# Fitting a nanobody to a bacterial phosphocarrier protein

This site on a bacterial phosphocarrier protein posed a mixed chemical problem. A greasy, methionine-rich helical surface lay beside a strand and loop bearing charged and polar groups. A binder had to cover the first without burying the second in a way that left hydrogen bonds unsatisfied.

Target sequence: MLEQDIVVSNRLGLHARASAKLVQLVSRFKSGVWLLNKGREVNAQSIMGVMMLAAGMGTSLTVRADGPDEVDALAAVIDLFNRKFDEGA

Starting nanobody sequence: QLQLQESGPGLVKPSETLSLTCTVSGGSVTESGYYWGWIRQPPGKGLEWIGHIEYGEKPIYEPSLENRVTISVDTSKNQFSLKLSSVTAADTAVYYCARAGFGSDKEHRGQGTLVTVSS

In silico complex, binder last:
Amino acid sequence: MLEQDIVVSNRLGLHARASAKLVQLVSRFKSGVWLLNKGREVNAQSIMGVMMLAAGMGTSLTVRADGPDEVDALAAVIDLFNRKFDEGA
Amino acid sequence: QLQLQESGPGLVKPSETLSLTCTVSGGSVTESGYYWGWIRQPPGKGLEWIGHIEYGEKPIYEPSLENRVTISVDTSKNQFSLKLSSVTAADTAVYYCARAGFGSDKEHRGQGTLVTVSS
């Protein structure tokens, strides 16, 4: 099990399109992935869950990955956030 | 055991309103801490979140759809519904109803129902 903190840096935050990209990325791995914010936890495989977080730009999240490919899963998720979901801003 | 089942017409004409109902069994649409929602998957594409509602609260919708979408709850039938007006071919998709909650709760999703928008 691995955890890493991130800050949402894309202008629109975890809106529907960004959330769909996250869910699609996470589905490629065998590990579970969760997002944690202010004591609330959601499964990153669930687009409903990710949208419920309502994480805007500047929101601090913890990403948790747990499973056989957890190192690669965590790295991929962090990379997606760092690339601002490929939104330019 | 919680079960969600979509029902409604599988064929809708362009410009008309798509109307679906989700029947909930093994749980209650009035349960605190749960969100009831609609997601869809257009052919060959990924999942698209449409919107969700927590009982007693205003629904929250995908901004690009909010002018055409209504999600509502019928507590007497233990159902929640989707209406999407002015449909086009772009609205053709498999539609799923779902429940989600915070914590380690797993998303519960119906089997899905294909809705085709065609003249």
């Amino acid at each position: 099990m691995l955890e890493q903190d991130i800050v949402v840096s894309n202008r629109l935050g975890l809106h529907a399109r960004a959330s769909a990209k996250l869910v699609q990325l996470v589905s490629r791995f065998k590990s579970g992935v969760w997002l944690l914010n202010k004591g609330r936890e959601v499964n990153a495989q669930s687009i409903m869950g990710v949208m419920m977080l309502a994480a805007g730009m500047g929101t601090s999240l913890t990403v948790r990955a747990d499973g056989p490919d957890e190192v690669d899963a965590l790295a991929a998720v962090i990379d997606l956030f760092n690339r601002k979901f490929d939104e330019g801003a | 055991q919680l079960q969600l089942q979509e029902s409604g017409p599988g064929l809708v004409k362009p410009s008309e309103t798509l109307s679906l109902t989700c029947t909930v069994s093994g749980g209650s649409v009035t349960e605190s801490g749960y969100y009831w929602g609609w997601i869809r998957q257009p052919p060959g594409k990924g999942l698209e979140w449409i919107g969700h509602i927590e009982y007693g609260e205003k629904p929250i919708y995908e901004p690009s759809l909010e002018n055409r979408v209504t999600i509502s709850v019928d507590t007497s039938k233990n159902q929640f519904s989707l209406k999407l007006s002015s449909v086009t071919a772009a609205d053709t998709a498999v539609y799923y109803c779902a429940r989600a909650g915070f914590g380690s709760d797993k998303e519960h999703r119906g089997q899905g129902t294909l809705v085709t928008v065609s003249s």

All structures and binding outcomes here were computational estimates, and none was measured. Numbering is sequential along each chain, not by an antibody scheme, and residues belong to the binder unless assigned to the target.

In the starting model, framework residues I39 and W49, CDR1 residue Y35 and CDR2 residue H52 together covered the target's I47, M48, M51 and M52. In CDR3, A100 touched target M48, F102 and G103 met the target's strand, and E107 reached target S46. Each variant was built on and compared with the reference, meaning the best design so far.

## CDR3 along the target's strand and loop

F102K+G103K, both in CDR3, sent predicted binding sharply downward. F102 had rested against the target's R40, V42 and M52, while G103 made a backbone-to-backbone hydrogen bond with target E41. The variant could not be placed reliably. Losing the ring and adding positive charges near an arginine were both plausible causes.

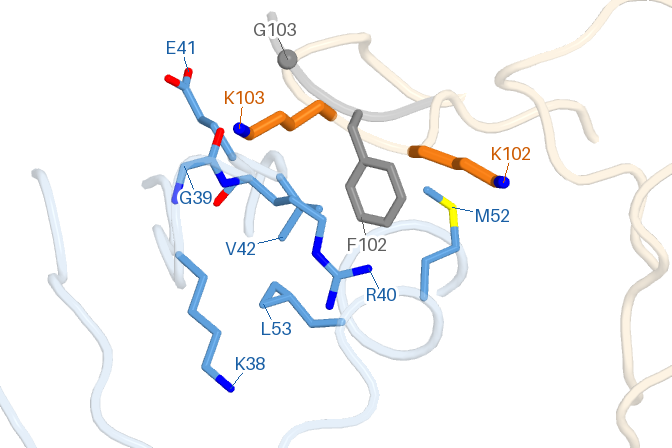
F102K+G103K is laid onto the reference pose near target R40, E41, V42 and M52, with old side chains gray, new ones orange and target residues blue. Here and below, any dashes link polar atoms that lie close in one sampled model; the text goes by what most predictions agree on, which may be fewer bonds.

The computed outcome of G103A+E107D was a large loss of binding. E107 had hydrogen-bonded to target S46 and the backbone of target M48. No dependable complex emerged. Aspartate kept the charge but may have fallen short of those partners, or the new methyl at 103 may have strained the loop.

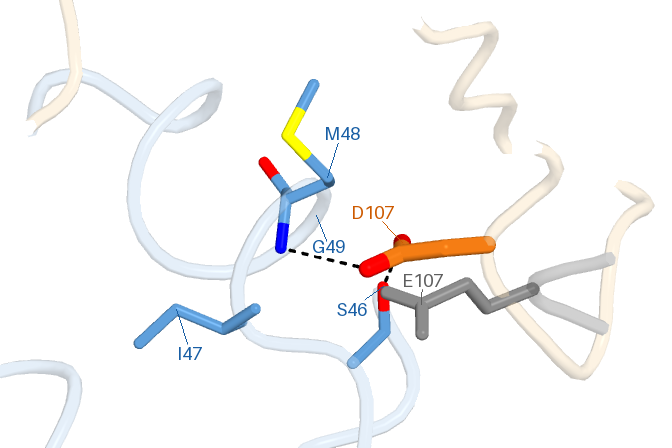
E107D is shown with target S46, I47, M48 and G49.

Carrying H52P+G103L, the binder was predicted to bind less well than the reference. H52 had touched the target's M48, M51 and M52, whereas proline reached only the last. L103 made its backbone hydrogen bond with target N43 instead of E41 and leaned on target G49. S104 now touched target E41, but F102 lost its packing, suggesting that CDR3 had slipped along the strand.

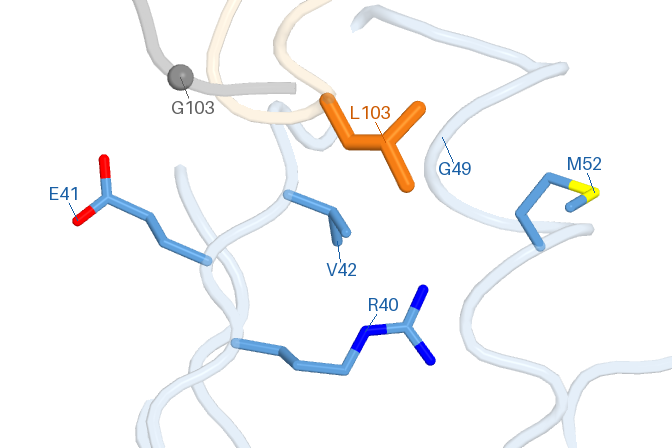
G103L is shown near target E41, V42 and G49, with the old binder laid onto the new pose.

## The CDRs around the methionine patch

G37R+G103N merited a look because it severely impaired modelled binding. G37, in CDR1, had only grazed target M48, and G103 had paired with the backbone of target E41. With no credible pose to inspect, one possible explanation was that a long, charged arginine fitted poorly beside the methionine.

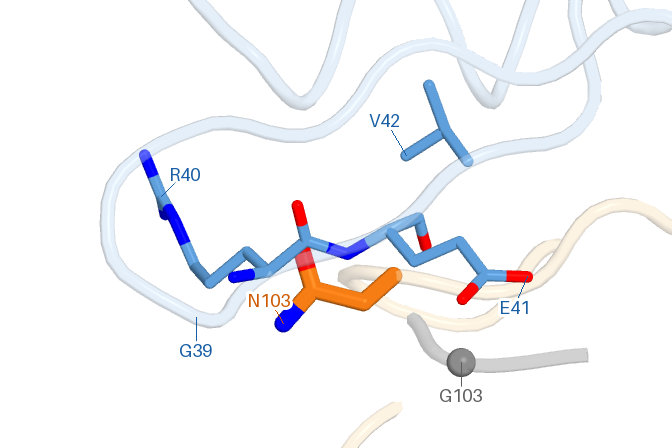
G103N is laid onto the reference pose beside target R40, E41 and V42.

For H52F+F102L, the predicted direction of binding was steeply down. Both original residues had touched the methionine patch, with F102 also reaching the target's R40 and V42. Although both replacements were hydrophobic, no reliable arrangement was found, which suggested that shape mattered as well as greasiness.

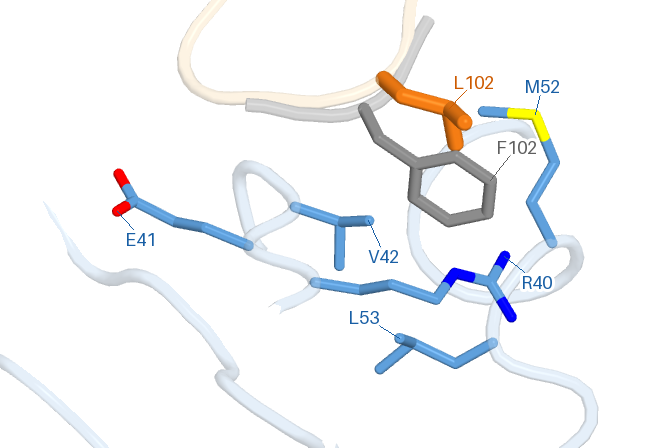
F102L is shown among target R40, V42, M52 and L53.

The result of G101R+E107A, both in CDR3, was a large predicted loss of binding. G101 had lain at the edge of target M52, and alanine could not reproduce the glutamate's side-chain hydrogen bonds around target S46. The variant's placement was uncertain, and either added bulk or lost bonding could have been responsible.

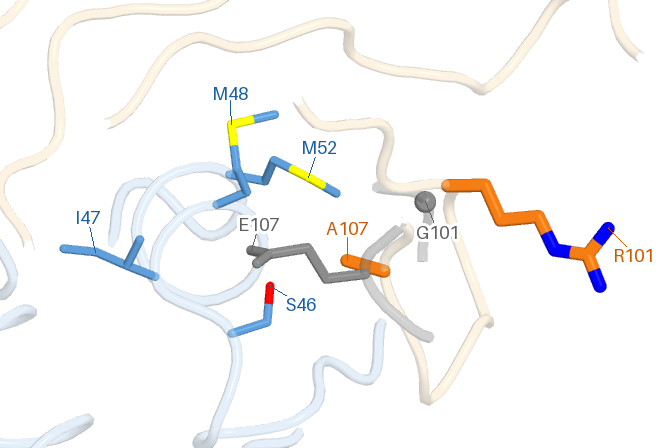
G101R+E107A is laid onto the reference pose near target S46, M48 and M52.

With G37Y+G103V, the binder was expected to bind far more weakly than the reference. Bulky residues replaced the glycines beside target M48 and target E41, and no trustworthy pose remained. These positions may have offered little room, or relied on glycine's backbone freedom.

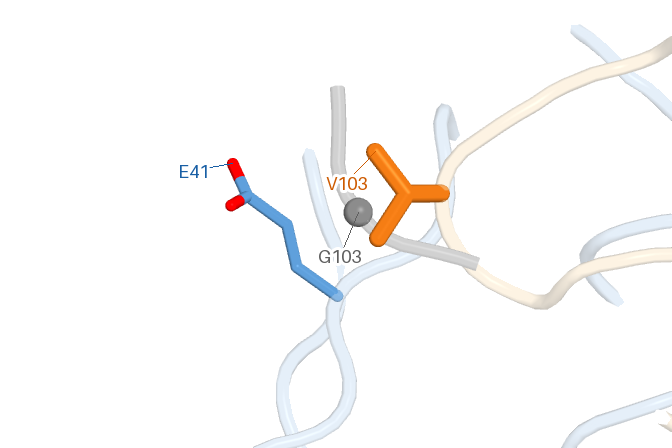
G103V is shown beside target E41.

Y35R+W36Y, both in CDR1, deserved attention because it improved predicted binding. R35 lay against target M52 as the tyrosine had, and Y36, like the tryptophan, only brushed target M48. Arginine's aliphatic stem can cover a methionine while its charge stays in water, but the unchanged contacts did not explain the gain. Both changes were carried forward in the new reference.

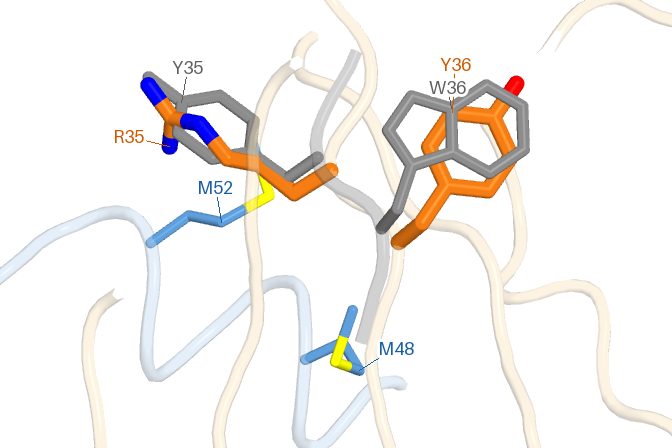
Y35R+W36Y is shown with target M48 and M52.

## CDR3 at the polar rim

F102Y+S104P moved predicted binding sharply upward. Y102 kept the ring's contacts with the target's R40, V42 and M52 and added hydrogen bonds to that arginine and to the methionine's backbone. S104 had scarcely reached target N43, whereas P104 rested on target E41 and hydrogen-bonded through its backbone to the target's W34 and N43. Elsewhere, K106 gained packing and a hydrogen bond with target Q45, while H52 lost touch with target M52.

Tyrosine probably added polar bonding without sacrificing fit, and proline may have held the loop in a suitable shape, though their contributions were not separated. This variant became the reference.

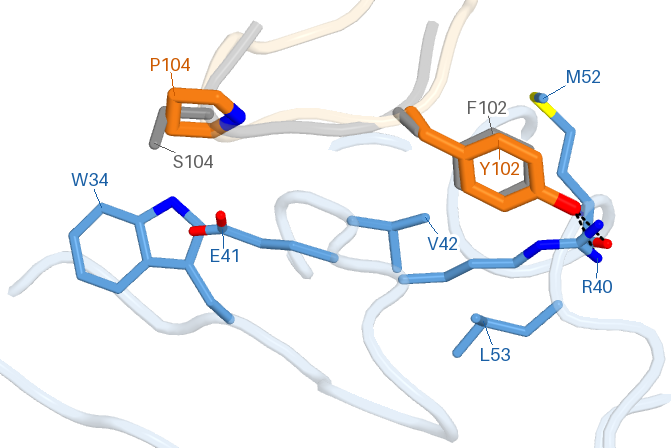
F102Y+S104P is shown with target W34, R40, E41, V42 and M52.

The modelled outcome of G103K+E107F was a loss of binding. K103 formed a salt bridge with target E41 in place of the backbone bond. F107 lay on the target's M48 and G49, giving up the hydrogen bonds that E107 now made to target S46 and the backbone of target I47 and M48.

The binder shifted, and I39 and W49 lost contact with target I47 and A16, respectively. G33 gained a backbone hydrogen bond to target R40, but R35 left target M52 and settled against that same arginine, bringing like charges together. The new contacts apparently did not repay these costs.

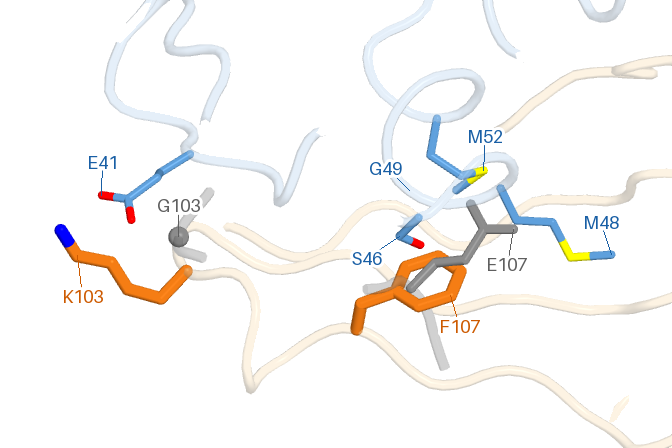
G103K+E107F is shown near target E41, S46, M48 and G49, with the old binder laid onto the new pose.

Carrying R99M+E107R, the binder fell far below the reference in predicted binding. R99, in CDR3, had made only glancing contact with target M48. No convincing complex was obtained. Backbone amides at the start of a helix often welcome a carboxylate, so reversing the charge at 107 near the target's I47 and M48 was a plausible liability.

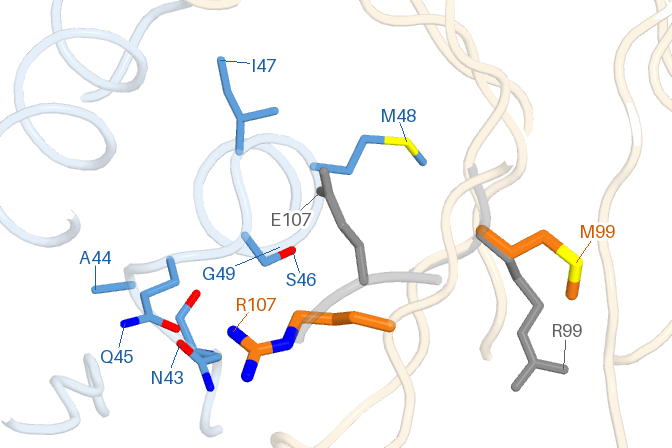
R99M+E107R is laid onto the reference pose near target Q45, S46, I47 and M48.

## Side chains facing target M48 and M52

R35E+Y102L was instructive because it greatly weakened computed binding. Both original residues had touched target M52, and the variant had no well-defined pose. Leucine lacked the ring and hydroxyl that had suited the space beside target R40, while glutamate offered a shorter stem and the opposite charge. Either could have hurt.

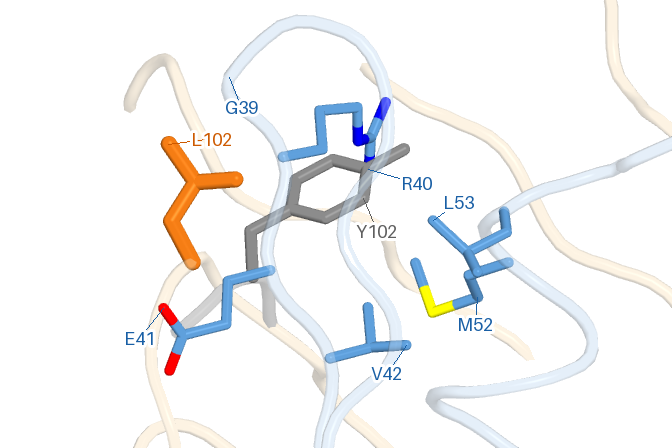
Y102L is shown with target R40, V42, M52 and L53.

With A100V+Y102N, predicted binding went steeply downward. A100 had sat against target M48, where a branched valine may have been crowded. Asparagine could form hydrogen bonds but probably could not span the target's R40, V42 and M52 as tyrosine had. No reliable pose was available to check either idea.

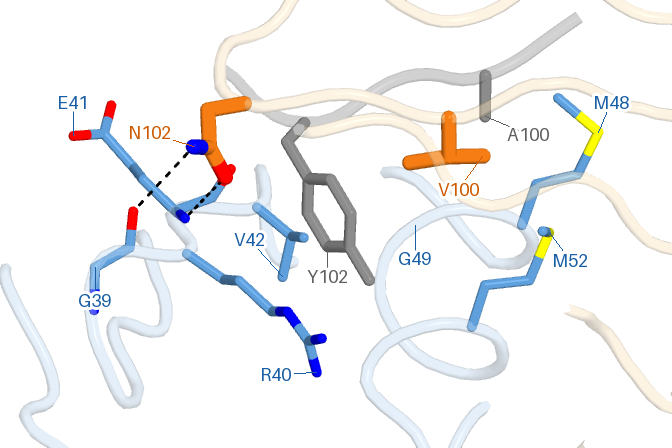
A100V+Y102N is shown with target R40, V42, M48 and M52.

The outcome of G37N+A100L was a large drop in expected binding. Both changes enlarged small residues next to target M48, and the binder could no longer be placed with confidence. Glycine and alanine may have been leaving a hollow for that methionine to occupy.

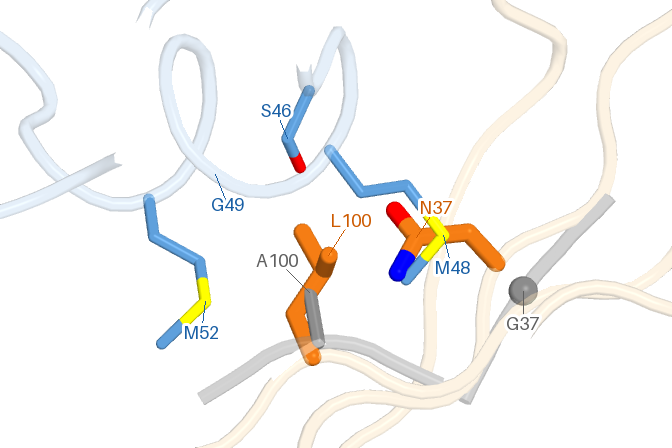
G37N+A100L is laid onto the reference pose near target M48, G49 and M52.

Bearing R35I+Y36V, the binder was predicted to bind far worse than the reference. I35 touched target M48 as well as target M52, V36 remained at the fringe of target M48, and A98 gained contact with that residue. However, P104 lost its packing against target E41, and K106 its hydrogen bond to target Q45. Extra hydrophobic contact may have come at the expense of CDR3's fit along the rim.

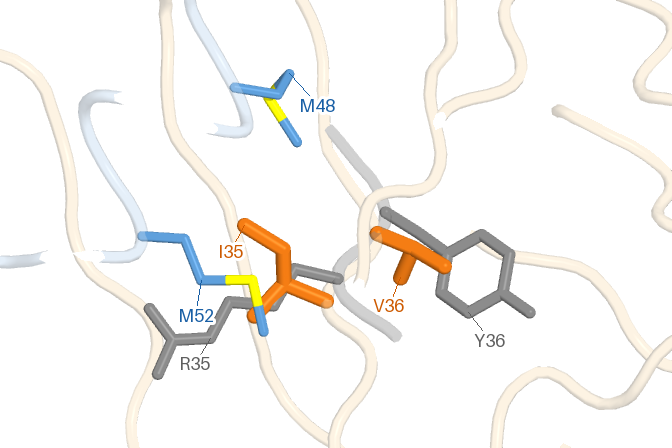
R35I+Y36V is shown beside target M48 and M52.

## The tip and base of CDR3

G37S+E107P was worth examining because it strongly impaired predicted binding. Serine added a polar group near target M48, and proline removed the carboxylate that had engaged target S46 and the neighboring backbone. Proline may also have distorted the base of CDR3, although the pose was too uncertain to tell.

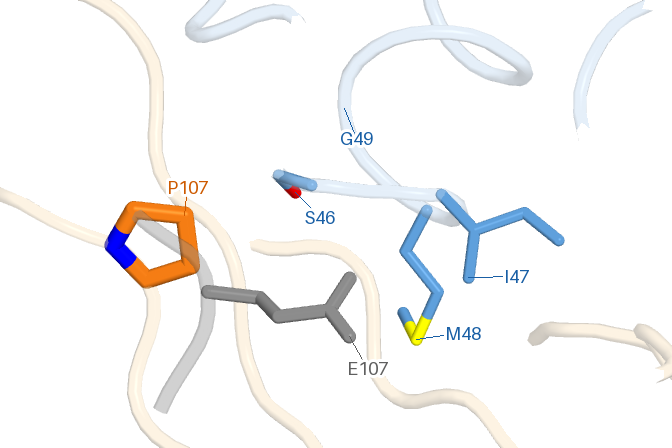
E107P is laid onto the reference pose beside target S46, I47 and M48.

For Y102F+G103H, modelled binding moved far downward. F102 preserved the ring's packing but lost the hydrogen bonds to the target's R40 and M52. H103 kept the backbone bond with target E41 and added packing and further hydrogen bonding there. P104, however, lost its contacts with the target's W34, E41 and N43. The missing hydroxyl, the disturbed neighbor or both could have explained the fall.

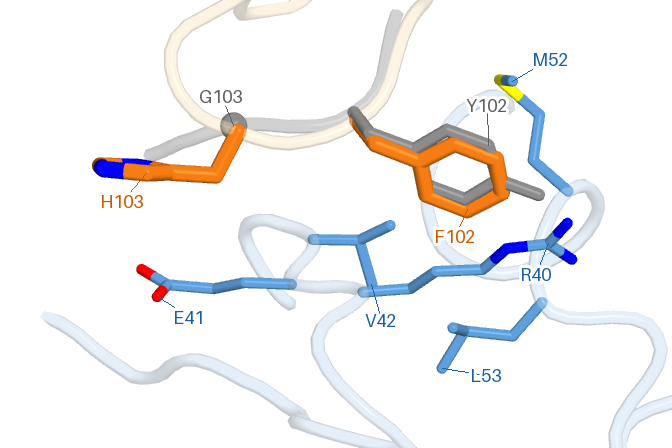
Y102F+G103H is shown with target R40, E41, V42 and M52.

The predicted outcome of Y102L+E107H was a large loss of binding. It removed both the tyrosine that had bridged the target's strand and helix and the glutamate bonded around target S46. No dependable pose was found, consistent with the other variants containing L102.

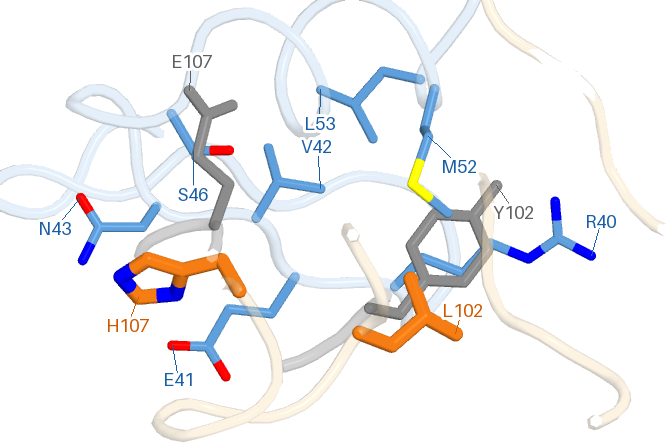
Y102L+E107H is laid onto the reference pose near target R40, V42, S46 and M52.

## The whole interface

The best design carried Y35R+W36Y+F102Y+S104P. It was predicted to bind far better than the starting nanobody, and its interface was modelled with confidence.

Final sequence: QLQLQESGPGLVKPSETLSLTCTVSGGSVTESGYRYGWIRQPPGKGLEWIGHIEYGEKPIYEPSLENRVTISVDTSKNQFSLKLSSVTAADTAVYYCARAGYGPDKEHRGQGTLVTVSS

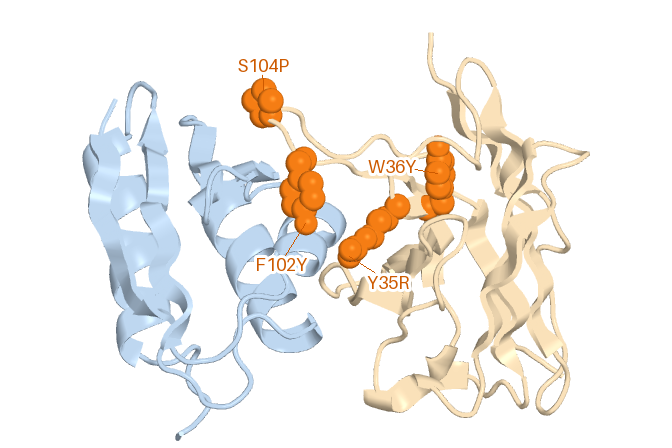
The final complex is shown with the target pale blue, the binder pale orange and the side chains that differ from the start as orange spheres.

The predictions favored a binder that covered the target's helical surface with I39, W49, H52 and R35, while keeping small residues, G37 and A100, beside target M48. In CDR1, they preferred arginine at 35 paired with tyrosine at 36.

Along the polar rim, they favored a hydroxyl-bearing ring at 102, glycine at 103 for backbone pairing with target E41, and proline at 104. K106 bonded to target Q45, and glutamate at 107 met target S46 and the start of the helix.

Because changes came in pairs, these individual preferences remained inferences. The predictions argued against enlarging 37, 100 or 103, removing the ring at 102 or replacing E107, and against adding hydrophobic contacts or a salt bridge at the cost of CDR3's existing hydrogen bonds.